# Fitting a minibinder to UPF0102 protein CO149_00475

How do you hold on to a surface that is part helix, part strand and part loop? This site on CO149_00475, a UPF0102 protein from Nitrospirota, mixes greasy side chains with serines, acids and exposed backbone. A binder has to cover the hydrophobic parts without leaving polar groups cut off from water and short of partners.

Target sequence: MTTPSQQFGRSAEELAEEWLRKKGYRILERNLRVGRGELDLIAQHHDTLVFIEVKGRRTNQFGGAPYAIDARKKRQIIKLASSYLAQHGLSNQFCRFDVILIAGTTQGSPKLTHLEQAFEVSSSDWQW

Starting binder, 67 residues: MDYSGLSDKELVEELSKEVDRRVKETGKSQKEVLKEIAEEFKDNPRAFQQLVIKRMVLVLQGKIPAN

In silico complex, binder last:
């Protein structure tokens, strides 16, 4: 018997997945463990392999400032994505890193914001 | 710089040689040189991102050494 608390985190990812499918994305992976890390969603969209981080909040608020992903999280996502590409022989795929924000996941009308290309790989990532 | 026709490993090796050459000639750090090269890709940032990712993949596959 599933408790109510076990359903909330999956609701954000499920909402994101439905949104992406409606926009023509093909979902390849969900909550994929890569080593000791995890990638939330991986999808194909046209010629691009898209790695999507999903952020859910219980209320309709994400605070007053625009969302910004911290540098450590960016590096982690890039490393995990590179591991996925290496494992599957996909190094020639164009890549994009997105964030989906879902506010009010425990309320009746969740609000979804899709930030395409929320960050880029930079020269600092070369030394990795 | 013209990288057409090169394999992934050849591309990464040619960029690494160019970084080393510029470090020797200018006395700048590798980080500074890489930042300058990234700016030269400003009209095609997807290409620079792809080179960085290809290097990370090659390192993970054991085909080139890590730093």
């Amino acid at each position: 018997m599933t408790t109510p608390s076990q359903q909330f985190g999956r609701s954000a990812e499920e909402l994101a997945e439905e949104w992406l499918r409606k926009k023509g994305y093909r979902i390849l992976e969900r909550n994929l463990r890569v080593g000791r890390g995890e990638l939330d969603l991986i999808a194909q969209h046209h010629d691009t392999l898209v790695f999507i981080e999903v952020k859910g909040r219980r209320t309709n608020q994400f605070g007053g400032a625009p969302y910004a992903i911290d540098a450590r999280k960016k590096r982690q996502i890039i490393k995990l994505a590179s591991s996925y590409l290496a494992q599957h022989g996909l190094s020639n795929q164009f890549c994009r890193f997105d964030v989906i924000l879902i506010a009010g996941t425990t309320q009746g009308s969740p609000k979804l914001t899709h930030l395409e290309q929320a960050f880029e790989v930079s020269s600092s990532d070369w030394q990795w | 710089m013209d990288y057409s026709g090169l394999s992934d490993k050849e591309l990464v090796e040619e960029l690494s040689k160019e970084v080393d050459r510029r470090v020797k000639e200018t006395g700048k750090s590798q980080k500074e040189v890489l930042k300058e090269i990234a700016e030269e890709f400003k009209d095609n940032p997807r290409a620079f991102q792809q080179l960085v990712i290809k290097r990370m993949v090659l390192v993970l596959q054991g085909k080139i050494p890590a730093n």

All structures and binding outcomes here are computed predictions, not measurements. Each mutant is made from the best design so far, the incumbent, and compared with it. Changes are always to the binder.

## A38N and Q49E

What this pair does is reduce predicted binding. Q49, in the binder's third helix, hydrogen-bonds to the backbone of target C95 and V121. Glutamate keeps only the V121 bond and lies against target E120, where like charges may repel. Position 38, in helix 2, only grazes target S123 either way. Neither change is kept.

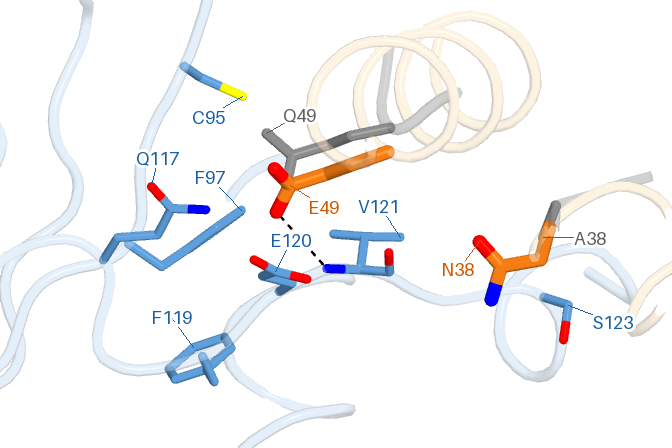
Q49E and A38N, with old side chains gray, new ones orange, and target residues including C95, E120, V121 and S123 blue. Dashes in these pictures mark polar contacts in a single prediction; some don't hold up in repeat predictions, and the text doesn't count them.

## K31I and I53K

Against the incumbent, this mutant is predicted to be far weaker, and it has no reliable bound pose. Binder K31 hardly reaches the target, but I53, in helix 3, nestles against target C95, F97 and V121. Burying a charge there is the likelier problem. The starting design stays.

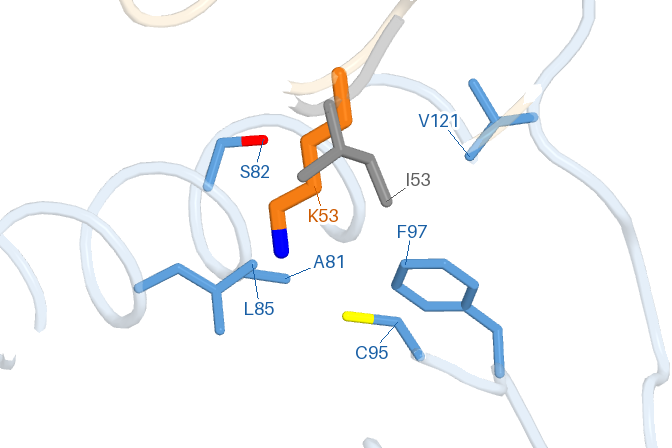
I53K laid onto the earlier pose, among target L85, C95, F97 and V121.

## R46W and M56E

This entry is a predicted step backward. On helix 3, R46W trades a salt bridge to target D47 and a hydrogen bond to T48 for broader packing around F94. M56E keeps contact with target S82 but loses hydrophobic I78 and W128. Either loss could matter, and both changes are dropped.

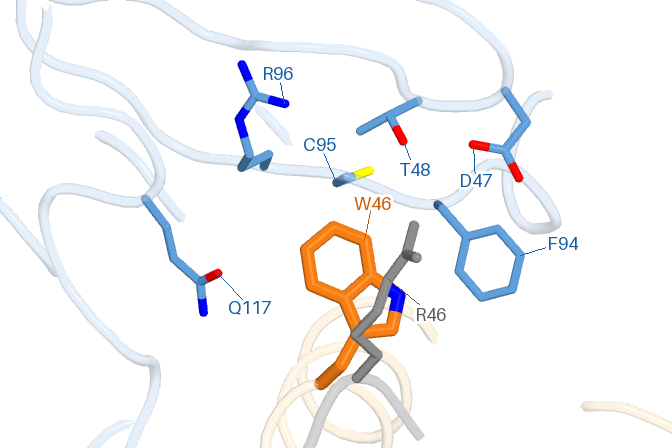
R46W beside target D47, T48, F94 and R96.

## L51F and R55V

Predicted affinity holds steady after these changes. Binder F51 rests on target W126, which leucine only brushed. V55 gives up arginine's hydrogen bond to that residue's backbone but touches both W126 and W128. New packing may offset the lost bond. The incumbent stands.

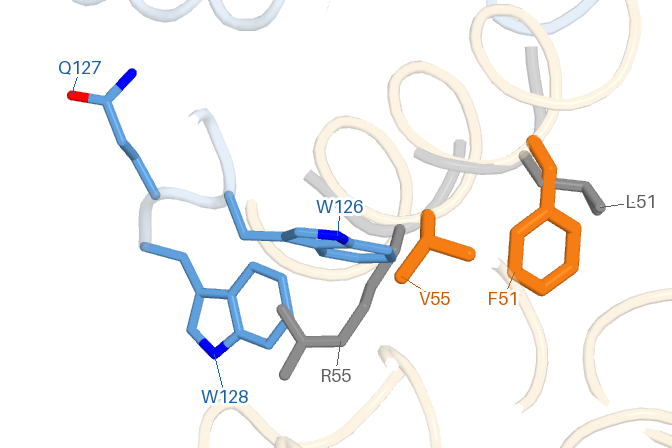
R55V and L51F near target W126, Q127 and W128.

## V59I and L60I

With these changes, the binder is predicted to grip better. Position 59 has no lasting target contact before or after, while position 60 stays on target S82 and S83 and loses W128. The contacts don't explain the gain. Both isoleucines go forward.

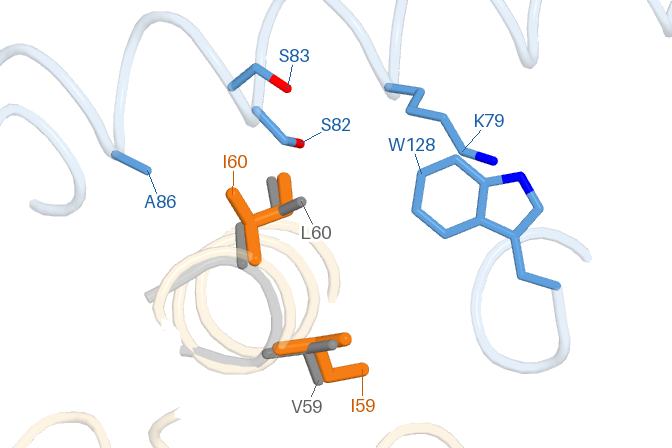
L60I and V59I with target S82, S83, A86 and W128.

## V12A and K35R

The effect here is to lower predicted binding. Binder position 12, in helix 1, loses a faint contact with target W126, and position 35 skims target S123 as either lysine or arginine. Such marginal contacts offer no clear cause. The pair is discarded.

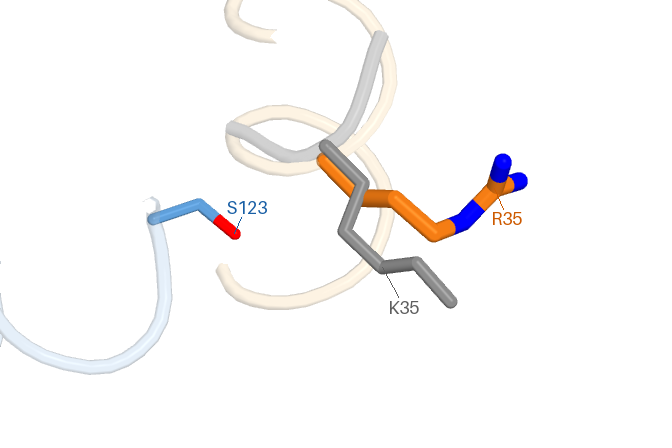
K35R next to target S123.

## F48Y and R55E

Compared with the incumbent, predicted binding is stronger. Y48 keeps phenylalanine's contacts with target S122 and S123, adds V121 and W128, and hydrogen-bonds to W128. Binder position 55 moves from target W126 to W128.

The whole pose shifts too. Binder R46 loses its salt bridge, while in helix 1, D8 meets target T48 and F94, and K9 meets target D47. The gain may come from this broader reseating. This mutant becomes the incumbent.

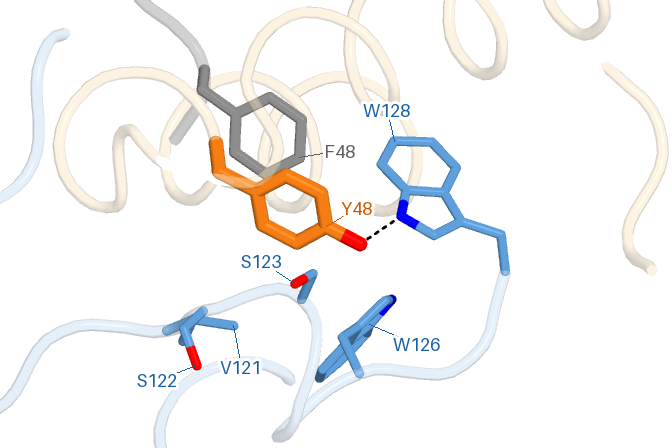
F48Y among target V121, S122, S123, W126 and W128.

## Y48F

This reversal registers as no real change in predicted binding. Removing the hydroxyl removes the bond to target W128, but the ring still lies along V121 to S123 and now touches W126. That bond therefore seems dispensable, which hints that R55E mattered in the previous gain. Y48 stays.

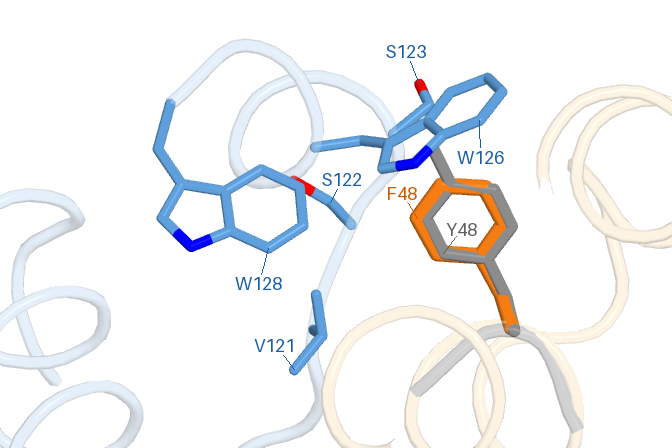
Y48F among target V121, S122, S123, W126 and W128.

## D8I and V57L

Predicted affinity falls sharply, and no dependable pose emerges. Isoleucine cannot make binder D8's hydrogen bond to target T48, and leucine may be too large for V57's place against target S82, L85, A86 and S91. Either could be responsible, and neither is kept.

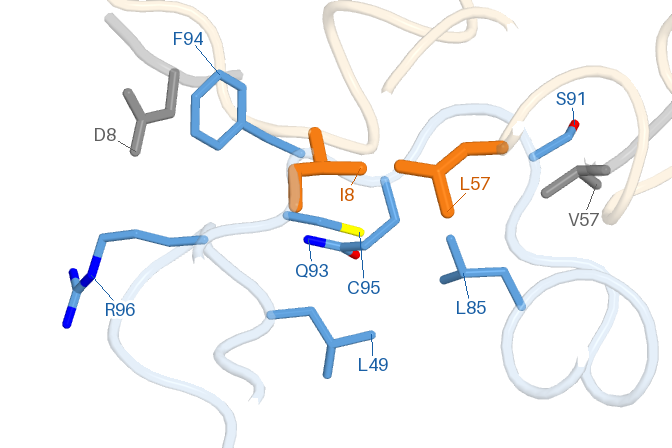
D8I and V57L laid onto the earlier pose, near target L85, S91 and F94.

## I53F and V57G

With this pair, the modelled grip is far worse, again without a trustworthy pose. Phenylalanine may crowd the spot where binder I53 meets target I78, C95 and F97. Glycine removes V57's packing side chain and tends to destabilize helices. The incumbent remains.

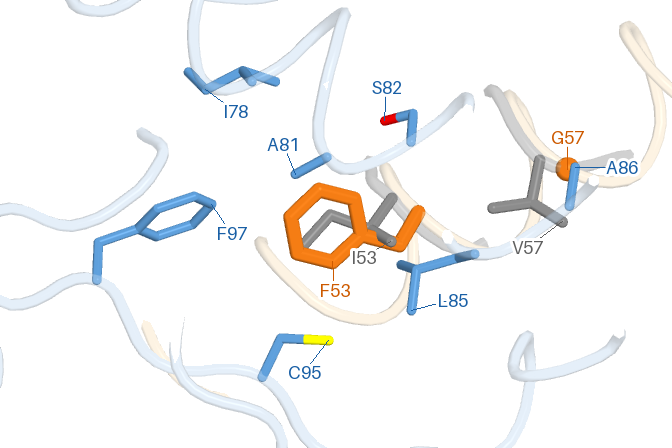
I53F and V57G with target I78, S82, L85, C95 and F97.

## L51E and E55A

What these changes do is weaken predicted binding. Binder L51 and E55 both lean on target W128. Afterward, E51 has no stable contact and A55 touches target W126 instead. The pose shifts, and binder D8 leaves target T48 and F94. Packing around W128 may help set the binder's orientation. Both changes are dropped.

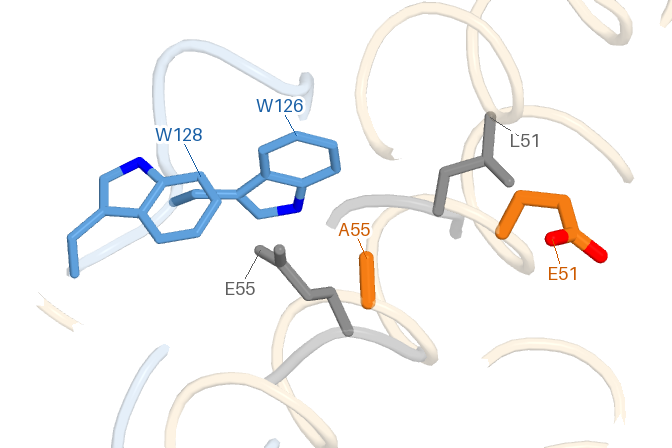
E55A and L51E beside target W126 and W128.

## P45L and Q61F

Next to the incumbent, this mutant is predicted to be much weaker and cannot be placed with confidence. Binder P45 sits against target E120, and Q61 hydrogen-bonds to the backbone of target A86. Phenylalanine's side chain cannot make that bond, and losing proline may alter the start of helix 3. Neither goes forward.

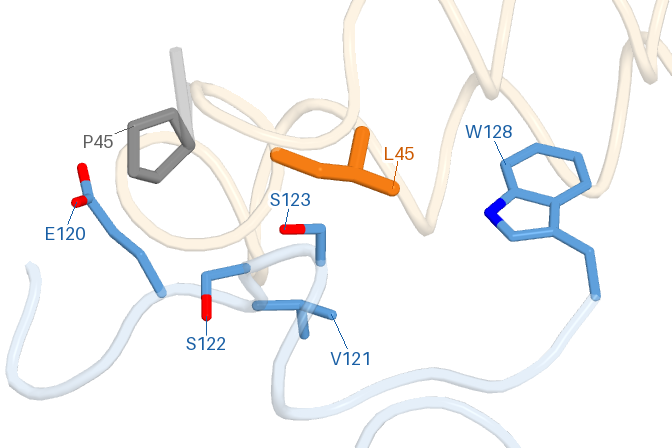
P45L laid onto the earlier pose, near target E120, V121 and S122.

## K42N and I60L

This entry is a predicted tie. Binder loop position 42 remains at the fringe of target S123, and leucine at 60 covers target S82, S83 and A86, just as isoleucine does. The incumbent stays.

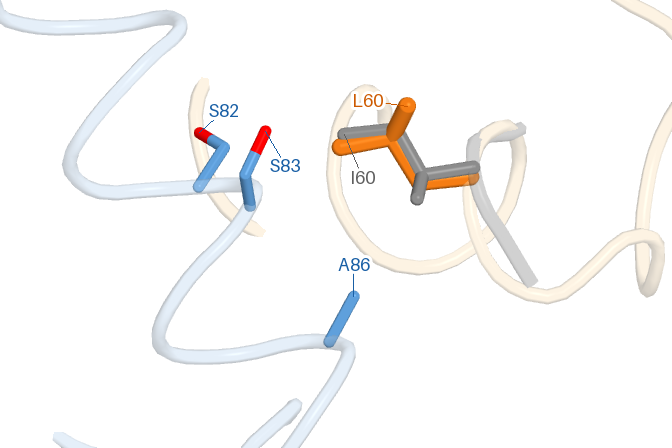
I60L against target S82, S83 and A86.

## I60L

Predicted affinity is maintained with I60L alone, as are the contacts with target S82, S83 and A86. Either isomer seems to suit this helical surface. That points tentatively to V59I in the earlier gain, although the pose has shifted since. I60 is retained.

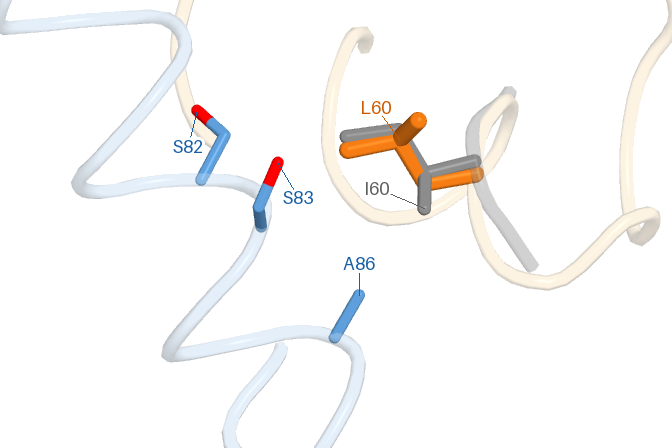
I60L alone against target S82, S83 and A86.

## D8M and R46L

With these changes, the binder is expected to hold less well. Both positions still touch target F94, but methionine lacks D8's hydrogen bond to target T48. Binder K9 also leaves target D47, and binder Q49 loses its bond to target C95. Extra hydrophobicity apparently does not repay the polar losses at this edge, and the pair is dropped.

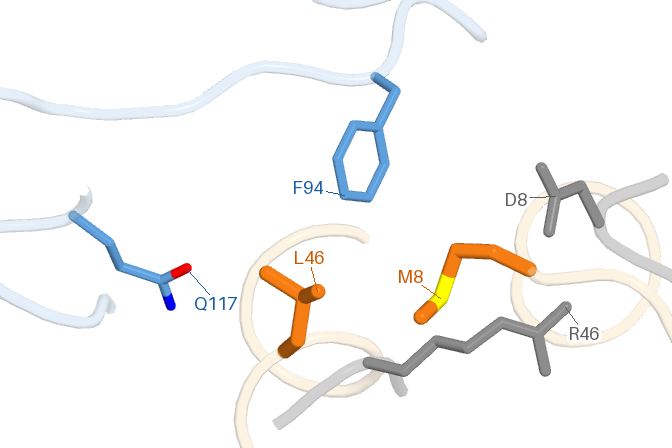
D8M and R46L near target F94 and Q117, with the old binder laid onto the new pose.

## Q49T

What Q49T does is boost predicted binding. Threonine keeps the packing and backbone hydrogen bond at target V121, while giving up glutamine's contacts with C95 and F97. Lost contacts don't explain a gain, but a shorter, less flexible side chain may cost less to fix in place.

Glutamate also lost the C95 bond, so that earlier setback more plausibly reflects its charge or the accompanying A38N. T49 joins the incumbent.

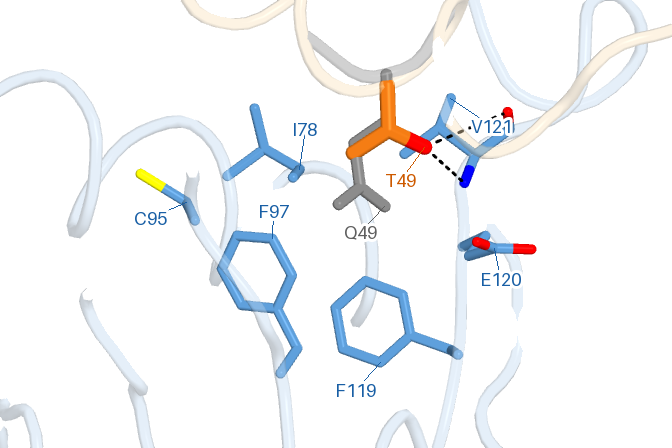
Q49T among target C95, F97, E120 and V121.

## L11A and E55D

Against the incumbent, predicted binding is far weaker. Both side chains get shorter: binder A11 no longer reaches target F94, and D55 only grazes target W128. The pose shifts, and helix 1 loses its contacts with target T48 and D47. Reach probably matters at one or both positions. Neither change is kept.

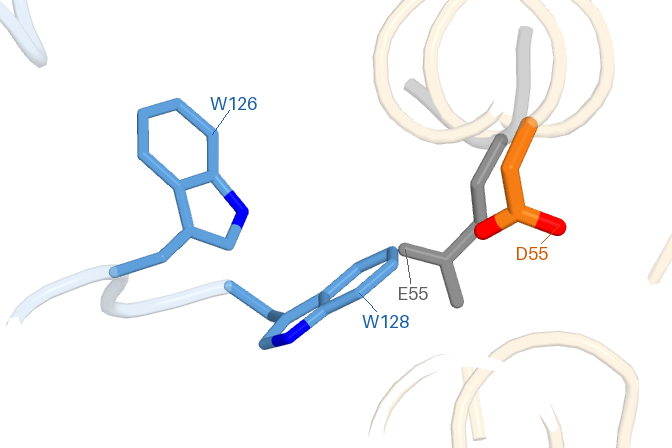
E55D beside target W126 and W128.

## F48Y, Q49T, R55E, V59I and L60I together

The best design overall carries these five changes, all in helix 3. It is predicted to bind far better than the start, with a confidently modelled interface.

Final sequence: MDYSGLSDKELVEELSKEVDRRVKETGKSQKEVLKEIAEEFKDNPRAYTQLVIKEMVLIIQGKIPAN

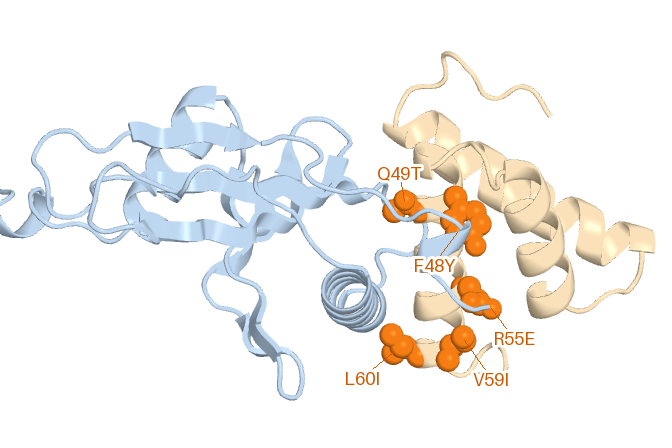
The final complex, with the target pale blue, the binder pale orange and side chains that differ from the start as orange spheres.

## What this target wants

The predictions favor an aliphatic face on binder helix 3: I53 against target I78, C95 and F97, with M56, V57 and either isoleucine or leucine at 60 along the target helix around S82. For the target's C-terminal loop, they favor threonine at binder position 49, bonded to the V121 backbone, tyrosine or phenylalanine at 48, and glutamate at 55, reaching W128. On helix 1, they favor keeping D8 by target T48 and L11 on target F94.

The warnings come from paired changes, so individual blame is uncertain. The predictions disfavor charge or aromatic bulk at binder position 53, growing or removing the side chain at 57, acids at 49, 51 or 56, and trimming L11 or E55. They also argue against replacing the polar D8, R46 and Q61 with hydrophobic residues.